Designing a nanobody against the toxin ParE1/3/4

The surface that this nanobody covers on toxin ParE1/3/4, from Alphaproteobacteria, is mostly helical, with a short strand beside it. It mixes acidic, aliphatic and aromatic side chains. Every structure and every effect on binding described here comes from computation, not from experiment.

Target sequence: MIFRTSPQADDDIAYAYVEGAVRFGVGQAERYQDGLFAAFQILADNPLMARERCELRPPVRLHPYRAHMIVYVEDGPSILIVRVLHGRQDWESALA

Starting nanobody: QVQLQESGGGTVQPGGSLKLSCSAAPERAPLFRLMGWFRQAPGQEREFVAGIMLADGSTYYADSVKGRFTISRDNAMNAVYLQMNSVKAEDTAVYYCAALSYSDSGGGYGGLFYWGQGTQVTVSS

Backbone model:
């Protein structure tokens, strides 16, 4: 199973990397990003593991990864990573 | 193919100034999400120095350089610059321009860093 990232998710991931590099150093930022992409692959292999949040518009699935929330949808035989949002307030505001 | 080309390195006295430049190949520049500078001194790991997010222009600095270094960009030239002021001996390193892109091809990919060849900055009297 495969995943794709949206342009907005790509910016979110880059933002997470640079914040991590500033705060914790390059090694930690790289490990965090590697773990994030490993989580994307797990979600691609198990697309229904997170429940669909139909109360959101449009409906999305949410999966926590450490300080971030992965926002994804099913996309045919794959998944699309829509956003990677930091903190609870960020993803609740972005998805309202 | 050369994707990033640095220039501007050299020797500078403590307290002096130096400006580094990095240009991105035009065919790759639209793919980049972040451009910036890393540095590596002998026997040490590569460390982040400064970066600029290309979507909105926000800038980021390592604590060790904050207030002394300024990153800026020129979108028309696909270039980023690092103005180094009040340089210290501990700024001596090879400075690498870097750009981060994420592939839109299917499955299993991660972020892809493009690296320049590196330019030496030496702070000495």
């Amino acid at each position: 199973m495969i995943f794709r990232t949206s342009p907005q998710a790509d910016d979110d991931i880059a933002y997470a990397y640079v914040e991590g590099a500033v705060r914790f150093g390059v090694g930690q930022a790289e490990r965090y990003q590697d773990g994030l992409f490993a989580a994307f692959q797990i979600l691609a292999d198990n697309p229904l593991m997170a429940r669909e949040r139909c109360e959101l518009r449009p409906p999305v699935r949410l999966h926590p990864y450490r300080a971030h929330m992965i926002v994804y949808v099913e996309d045919g035989p794959s998944i699309l990573i829509v956003r990677v949002l930091h903190g609870r307030q960020d993803w609740e505001s972005a998805l309202a | 193919q050369v994707q990033l080309q640095e220039s501007g390195g050299g020797t500078v006295q403590p307290g002096g100034s130096l400006k580094l430049s990095c240009s991105a190949a035009p065919e790759r520049a639209p793919l980049f999400r972040l451009m910036g500078w890393f540095r590596q001194a002998p026997g040490q790991e590569r460390e982040f120095v400064a970066g600029i997010m290309l979507a909105d222009g926000s800038t980021y600095y390592a604590d060790s350089v904050k207030g002394r270094f300024t990153i800026s960009r020129d979108n028309a030239m696909n270039a980023v610059y690092l103005q180094m002021n009040s340089v210290k001996a501990e700024d001596t390193a090879v400075y690498y321009c870097a750009a981060l892109s994420y592939s839109d091809s299917g499955g299993g990919y991660g972020g892809l860093f493009y690296w320049g060849q590196g330019t030496q900055v030496t702070v000495s009297s």

Residues are numbered sequentially along each chain, without an antibody numbering scheme. All substitutions are in the binder, and each mutant is built on and compared with the best design so far, initially the starting nanobody.

Problem: What does R33K/M53H/Y60F do to binding?

Solution: It is predicted to diminish binding sharply. Originally, binder R33 in CDR1 forms salt bridges with target D10 and D11. In CDR2, M53 lies against target D11, A14 and Y15, and Y60 against target Y15 and V18. The mutant cannot be placed reliably on the target, so contacts cannot show which substitution is responsible.

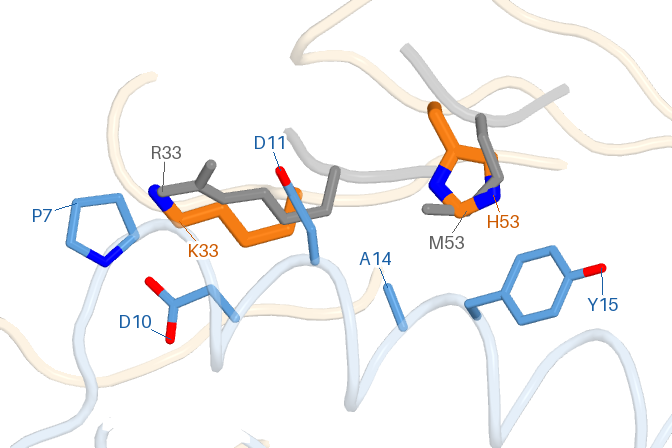
M53H and R33K near target D10, D11, A14 and Y15, with old side chains gray, new ones orange and target residues blue. Only one of the repeated predictions is pictured each time, with dashes for its possible hydrogen bonds; a bond that most other predictions lack is treated as absent in the text.

Problem: How does A55P/Y60Q/Y102W fare?

Solution: Predicted binding falls steeply. Binder Y102 in CDR3 sits among target D10, I13, A14, Q33 and F37, hydrogen bonding to Q33 and the A14 backbone. Tryptophan keeps those neighbors but bonds to the D10 backbone instead. In CDR2, P55 comes closer to target D11, while Q60 loses target Y15. Losing the aromatic ring at 60 and adding bulk at 102 may both be costly.

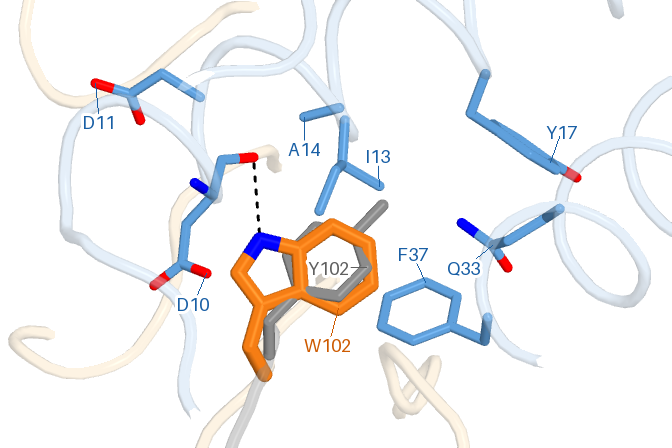
Y102W among target D10, I13, A14, Q33 and F37.

Problem: What follows from R33K/Y109M/G111H?

Solution: Predicted binding is about the same, and the starting design stays. Binder K33 keeps the salt bridge to target D11 but not to D10. In CDR3, M109 still touches target F3 without tyrosine's hydrogen bond to target T5, and H111 adds packing on target Q33 and F37. Either the lost bonds matter little or the new packing offsets them.

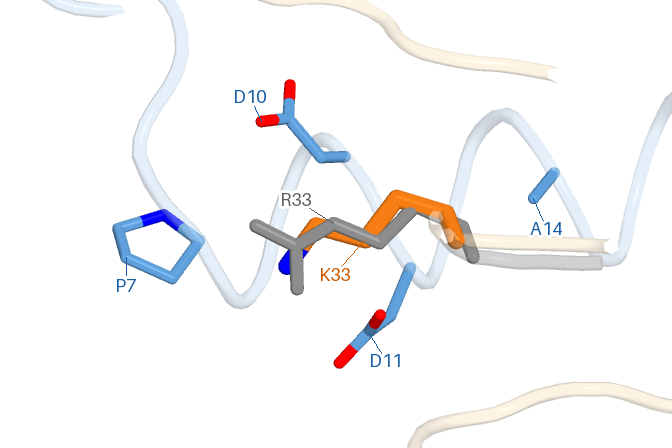
R33K beside target P7, D10 and D11.

Problem: Where does R33G/Y60S/G107K leave the binder?

Solution: This mutant is predicted to diminish binding greatly. Glycine at binder position 33 has nothing to offer target D10 and D11, and the small S60 loses target Y15 and only grazes V18. K107 in CDR3 merely brushes target F3. Removing charge pairing and aromatic packing together probably explains the drop.

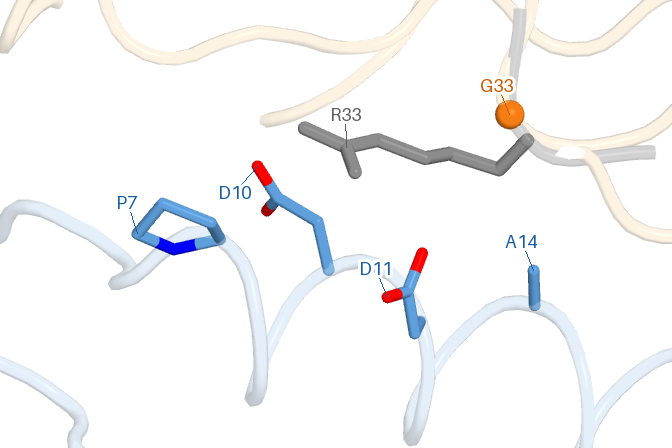
R33G beside target P7, D10 and D11.

Problem: What is the effect of R33P/Y102F/F113L?

Solution: It is predicted to diminish binding. Binder P33 touches target D10 but cannot form salt bridges. F102 lacks tyrosine's hydroxyl and hydrogen bonds, keeping contact with target D10, I13 and F37. Also in CDR3, L113 scarcely reaches target Y17, against which phenylalanine rested. Any of these losses could contribute.

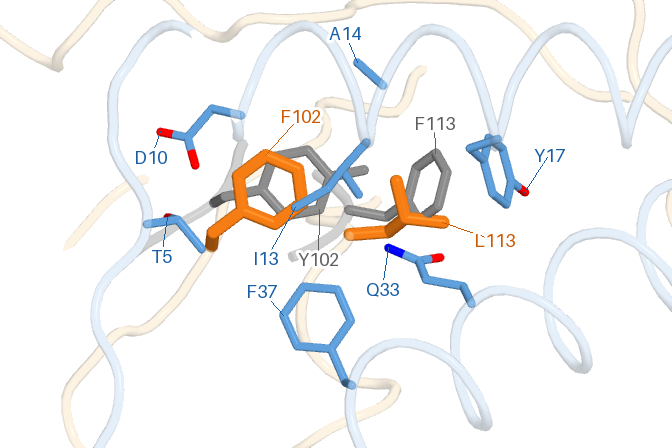
Y102F and F113L with target D10, I13, Y17 and F37.

Problem: How does the binder respond to M53V/Y102W/Y109M?

Solution: Binding is expected to be far weaker. The short V53 of the binder keeps target Y15 but loses D11 and A14. W102 makes no hydrogen bond and loses target Q33, while M109 leaves target F3 and T5. Since Y109M appeared in a neutral mutant, the other substitutions are the likelier causes.

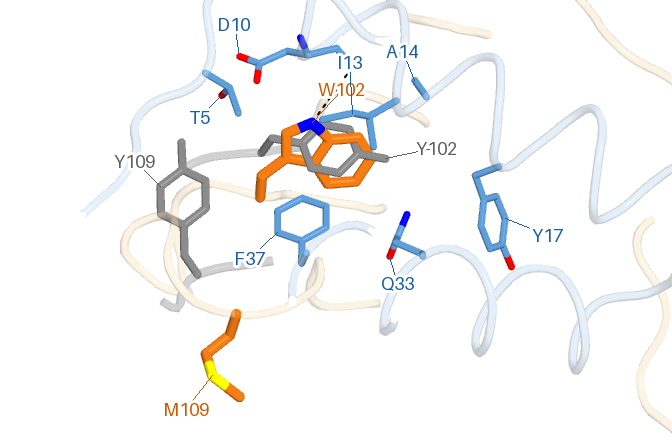
Y102W and Y109M with target T5, D10, I13, A14 and F37.

Problem: What happens with L34F/Y102V/G110D?

Solution: Predicted binding declines. Binder F34 in CDR1 touches target V18 just as leucine did. V102 retains target D10 and I13 but no longer reaches A14, Q33 or F37. D110 in CDR3 loses glycine's faint contact with target F37. Valine may be too short, and a carboxylate is a poor partner for that nonpolar ring.

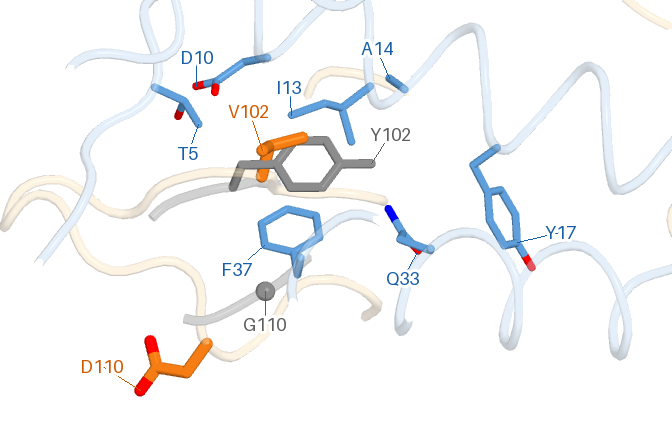
Y102V and G110D near target D10, I13 and F37.

Problem: Does R33K/M53I/Y109L alter binding?

Solution: The prediction is essentially unchanged, so the mutant is not kept. Binder K33 again pairs with target D11. I53 trades target D11 for V18 while holding A14 and Y15, a suitably nonpolar setting. L109 makes no lasting contact, which suggests that the tyrosine there is dispensable.

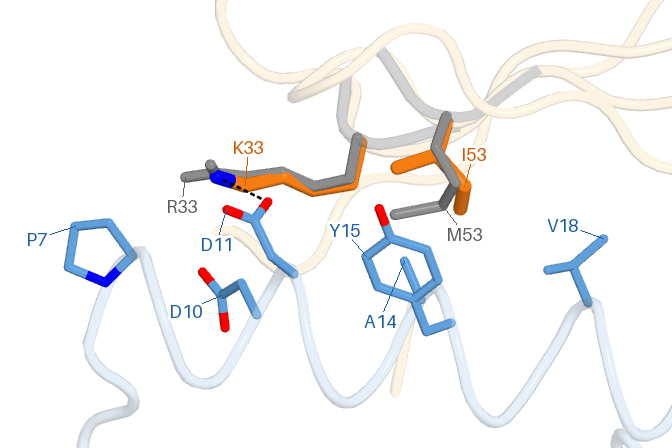
R33K and M53I with target D10, D11, A14, Y15 and V18.

Problem: What comes of D104W/G107W/Y109V, all in CDR3?

Solution: Predicted binding holds roughly level, and the starting design remains. Binder W104 reaches target F3 and R4, where aspartate had no stable contact. W107 finds no partner, and V109 gives up target F3 and T5. One contact with the strand may simply replace another.

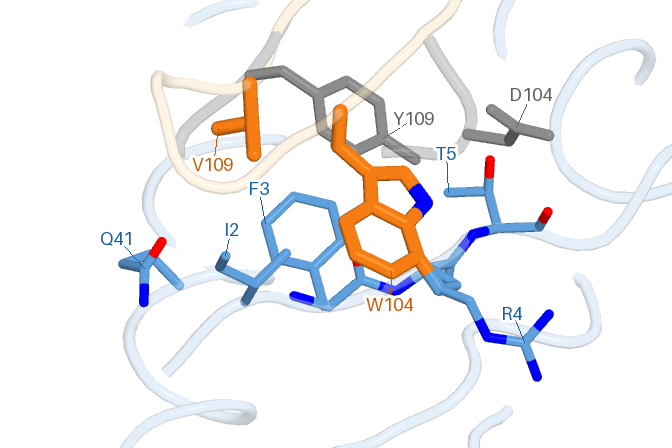
D104W and Y109V near target F3, R4 and T5, with the old binder laid onto the new pose.

Problem: How does P30R/G108K/Y109F compare?

Solution: There is little predicted difference, and nothing is carried forward. Binder position 30 in CDR1 stays clear of the target, and K108 in CDR3 only skims target F3. F109 loses tyrosine's contacts with target F3 and T5, again at no evident cost.

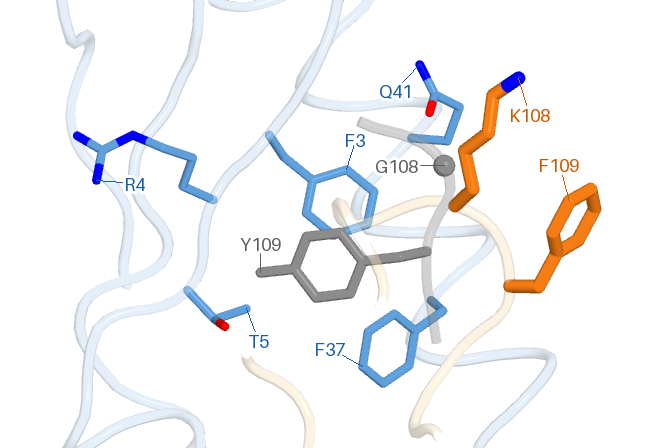
Y109F and G108K near target F3, R4 and T5.

Problem: What does L34F/Y102A/Y109V bring?

Solution: The combination is predicted to diminish binding. Binder F34 stays on target V18, although framework residue F48 loses it. V109 moves from target F3 and T5 to F37. A102 touches only target D10, and leaving target I13 and F37 without this partner plausibly hurts.

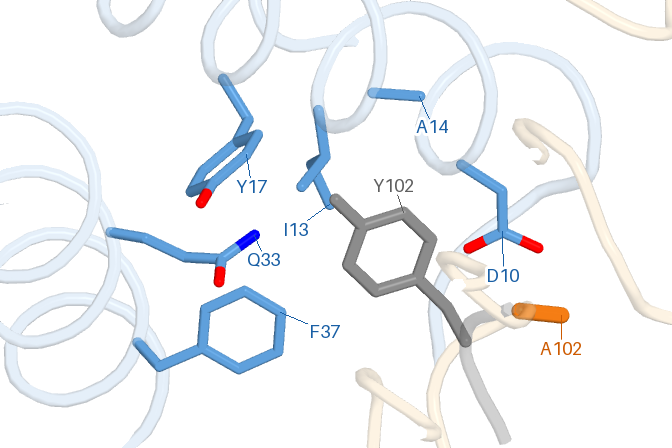
Y102A among target D10, I13, A14, Q33 and F37.

Problem: What is the result of M53V/L100F/G107Q?

Solution: A large loss of binding is predicted. Binder V53 again retains only target Y15, and Q107 stays out of contact. In CDR3, L100 lay against target A14 and Y17, whereas F100 meets D10, I13 and A14. The binder shifts, and its Y102 loses target I13 and A14. The new ring may crowd its neighbor, though valine at 53 could also be responsible.

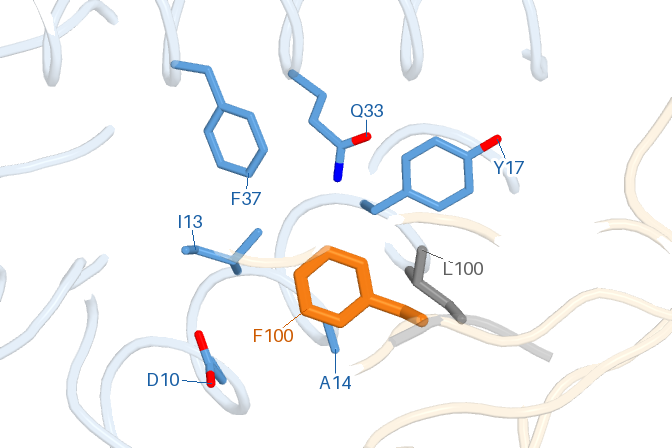
L100F near target D10, I13, A14 and Y17.

Problem: What does L31F/Y102I/Y109L do?

Solution: It is predicted to boost binding and becomes the best design so far, with all three substitutions carried forward. Binder I102 packs against target D10, I13 and F37 without tyrosine's hydrogen bonds. L109 leaves target F3 and T5 and just brushes F37, while position 31 in CDR1 remains out of contact. Isoleucine may fit this largely nonpolar spot well, but phenylalanine touched the same residues in a poorer mutant, so contacts alone do not explain the gain.

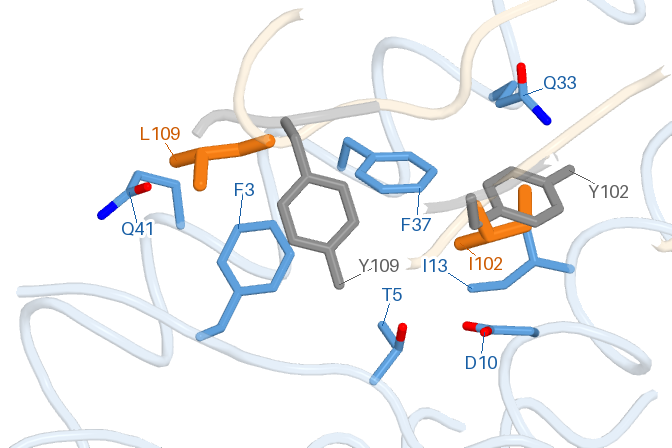
Y102I and Y109L with target F3, T5, D10, I13 and F37.

Problem: How does A55V/G110W/L112I change matters?

Solution: This mutant is predicted to boost binding further, and it takes over as the best design so far. Binder G110 hardly touched target F37, but W110 spreads across target F3, R4, T5 and F37. V55 rests on target D11 and Y15, where alanine only grazed D11. Position 112 in CDR3 has no stable contact either way. The added packing at 110 and 55 probably helps, though their shares cannot be separated.

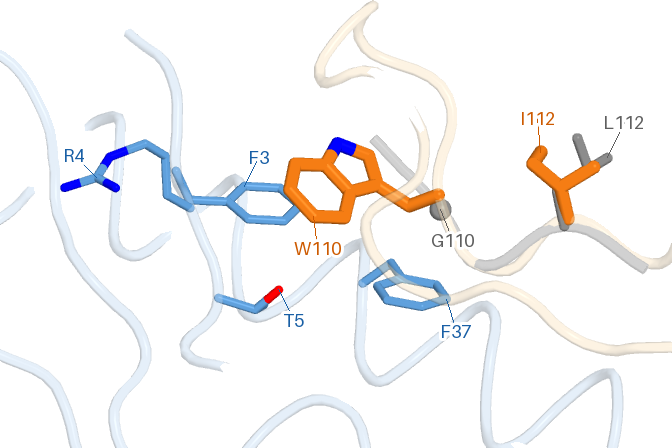
G110W and L112I with target F3, R4, T5 and F37.

Problem: What is the outcome of L34F/I102M/S103Y?

Solution: Computed binding drops sharply. In this background binder L34 touches target Y17 and V18, and phenylalanine keeps only V18. M102 holds target I13 but loses D10 and F37. S103 in CDR3 hydrogen bonds to target T5 and D10, whereas Y103 makes no lasting contact, perhaps because it is too large to put its hydroxyl in the same place.

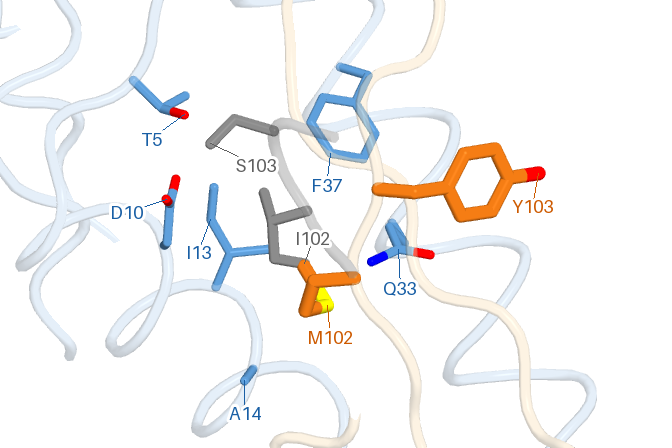
I102M and S103Y near target T5, D10, I13 and F37.

Problem: Where does M53I/I102Y/W110E lead?

Solution: It is predicted to diminish binding. Binder I53 adds target V18, and Y102 recovers its hydrogen bonds to target Q33 and the A14 backbone. However, E110 loses target F3, R4 and T5 and hardly reaches F37. The restored bonds apparently cannot make up for exchanging a broad ring for a charge.

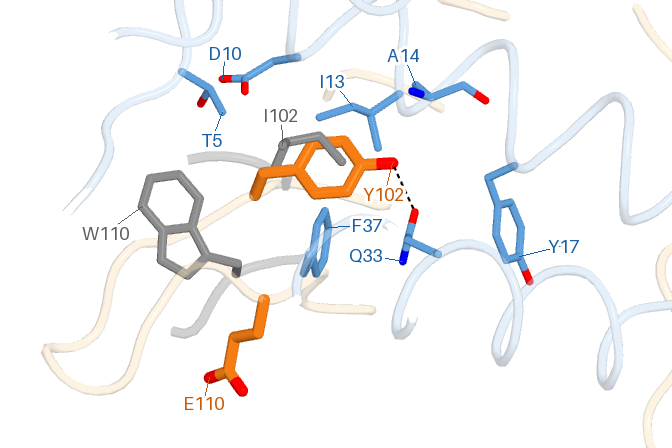
I102Y and W110E with target T5, D10, A14, Q33 and F37.

The best design overall carries L31F/A55V/Y102I/Y109L/G110W/L112I. It is predicted to bind better than the starting nanobody, with a confidently modelled interface.

Final sequence: QVQLQESGGGTVQPGGSLKLSCSAAPERAPFFRLMGWFRQAPGQEREFVAGIMLVDGSTYYADSVKGRFTISRDNAMNAVYLQMNSVKAEDTAVYYCAALSISDSGGGLWGIFYWGQGTQVTVSS

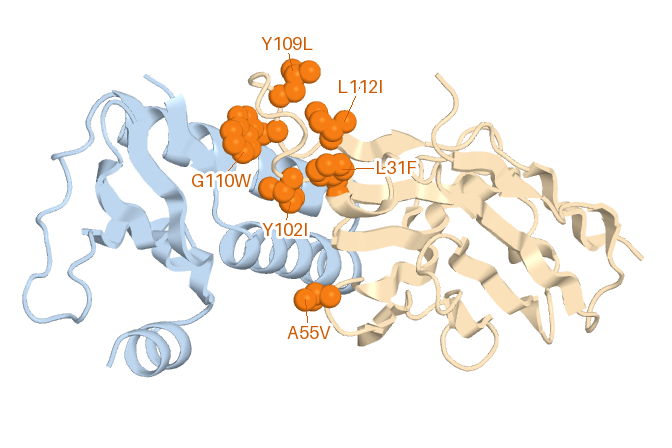
The final complex, with the target pale blue, the binder pale orange and the side chains that differ from the start as orange spheres.

What does this target want from a binder? Since substitutions always came in groups, the preferences are inferred. The predictions favor a positive charge at binder position 33, facing target D10 and D11: arginine, with lysine sometimes tolerated. They also favor nonpolar cover for target A14, Y15, Y17, V18, V22 and V26, supplied by binder L34, V55, Y60, L100 and F113, methionine or possibly isoleucine at 53, and framework F38 and F48.

In CDR3, the predictions favor isoleucine at 102 against target I13 and F37, a small hydrogen-bonding serine at 103 for target T5 and D10, and tryptophan at 110 bridging the target's strand and F37. Binder position 109 accepts several nonpolar side chains.

The substitutions to avoid are those seen only in mutants with weaker predicted binding. They include losing the charge at 33, replacing Y60, valine or histidine at 53, phenylalanine at 34 or 100, tryptophan, methionine or very small residues at 102, tyrosine at 103, and an acid at 110.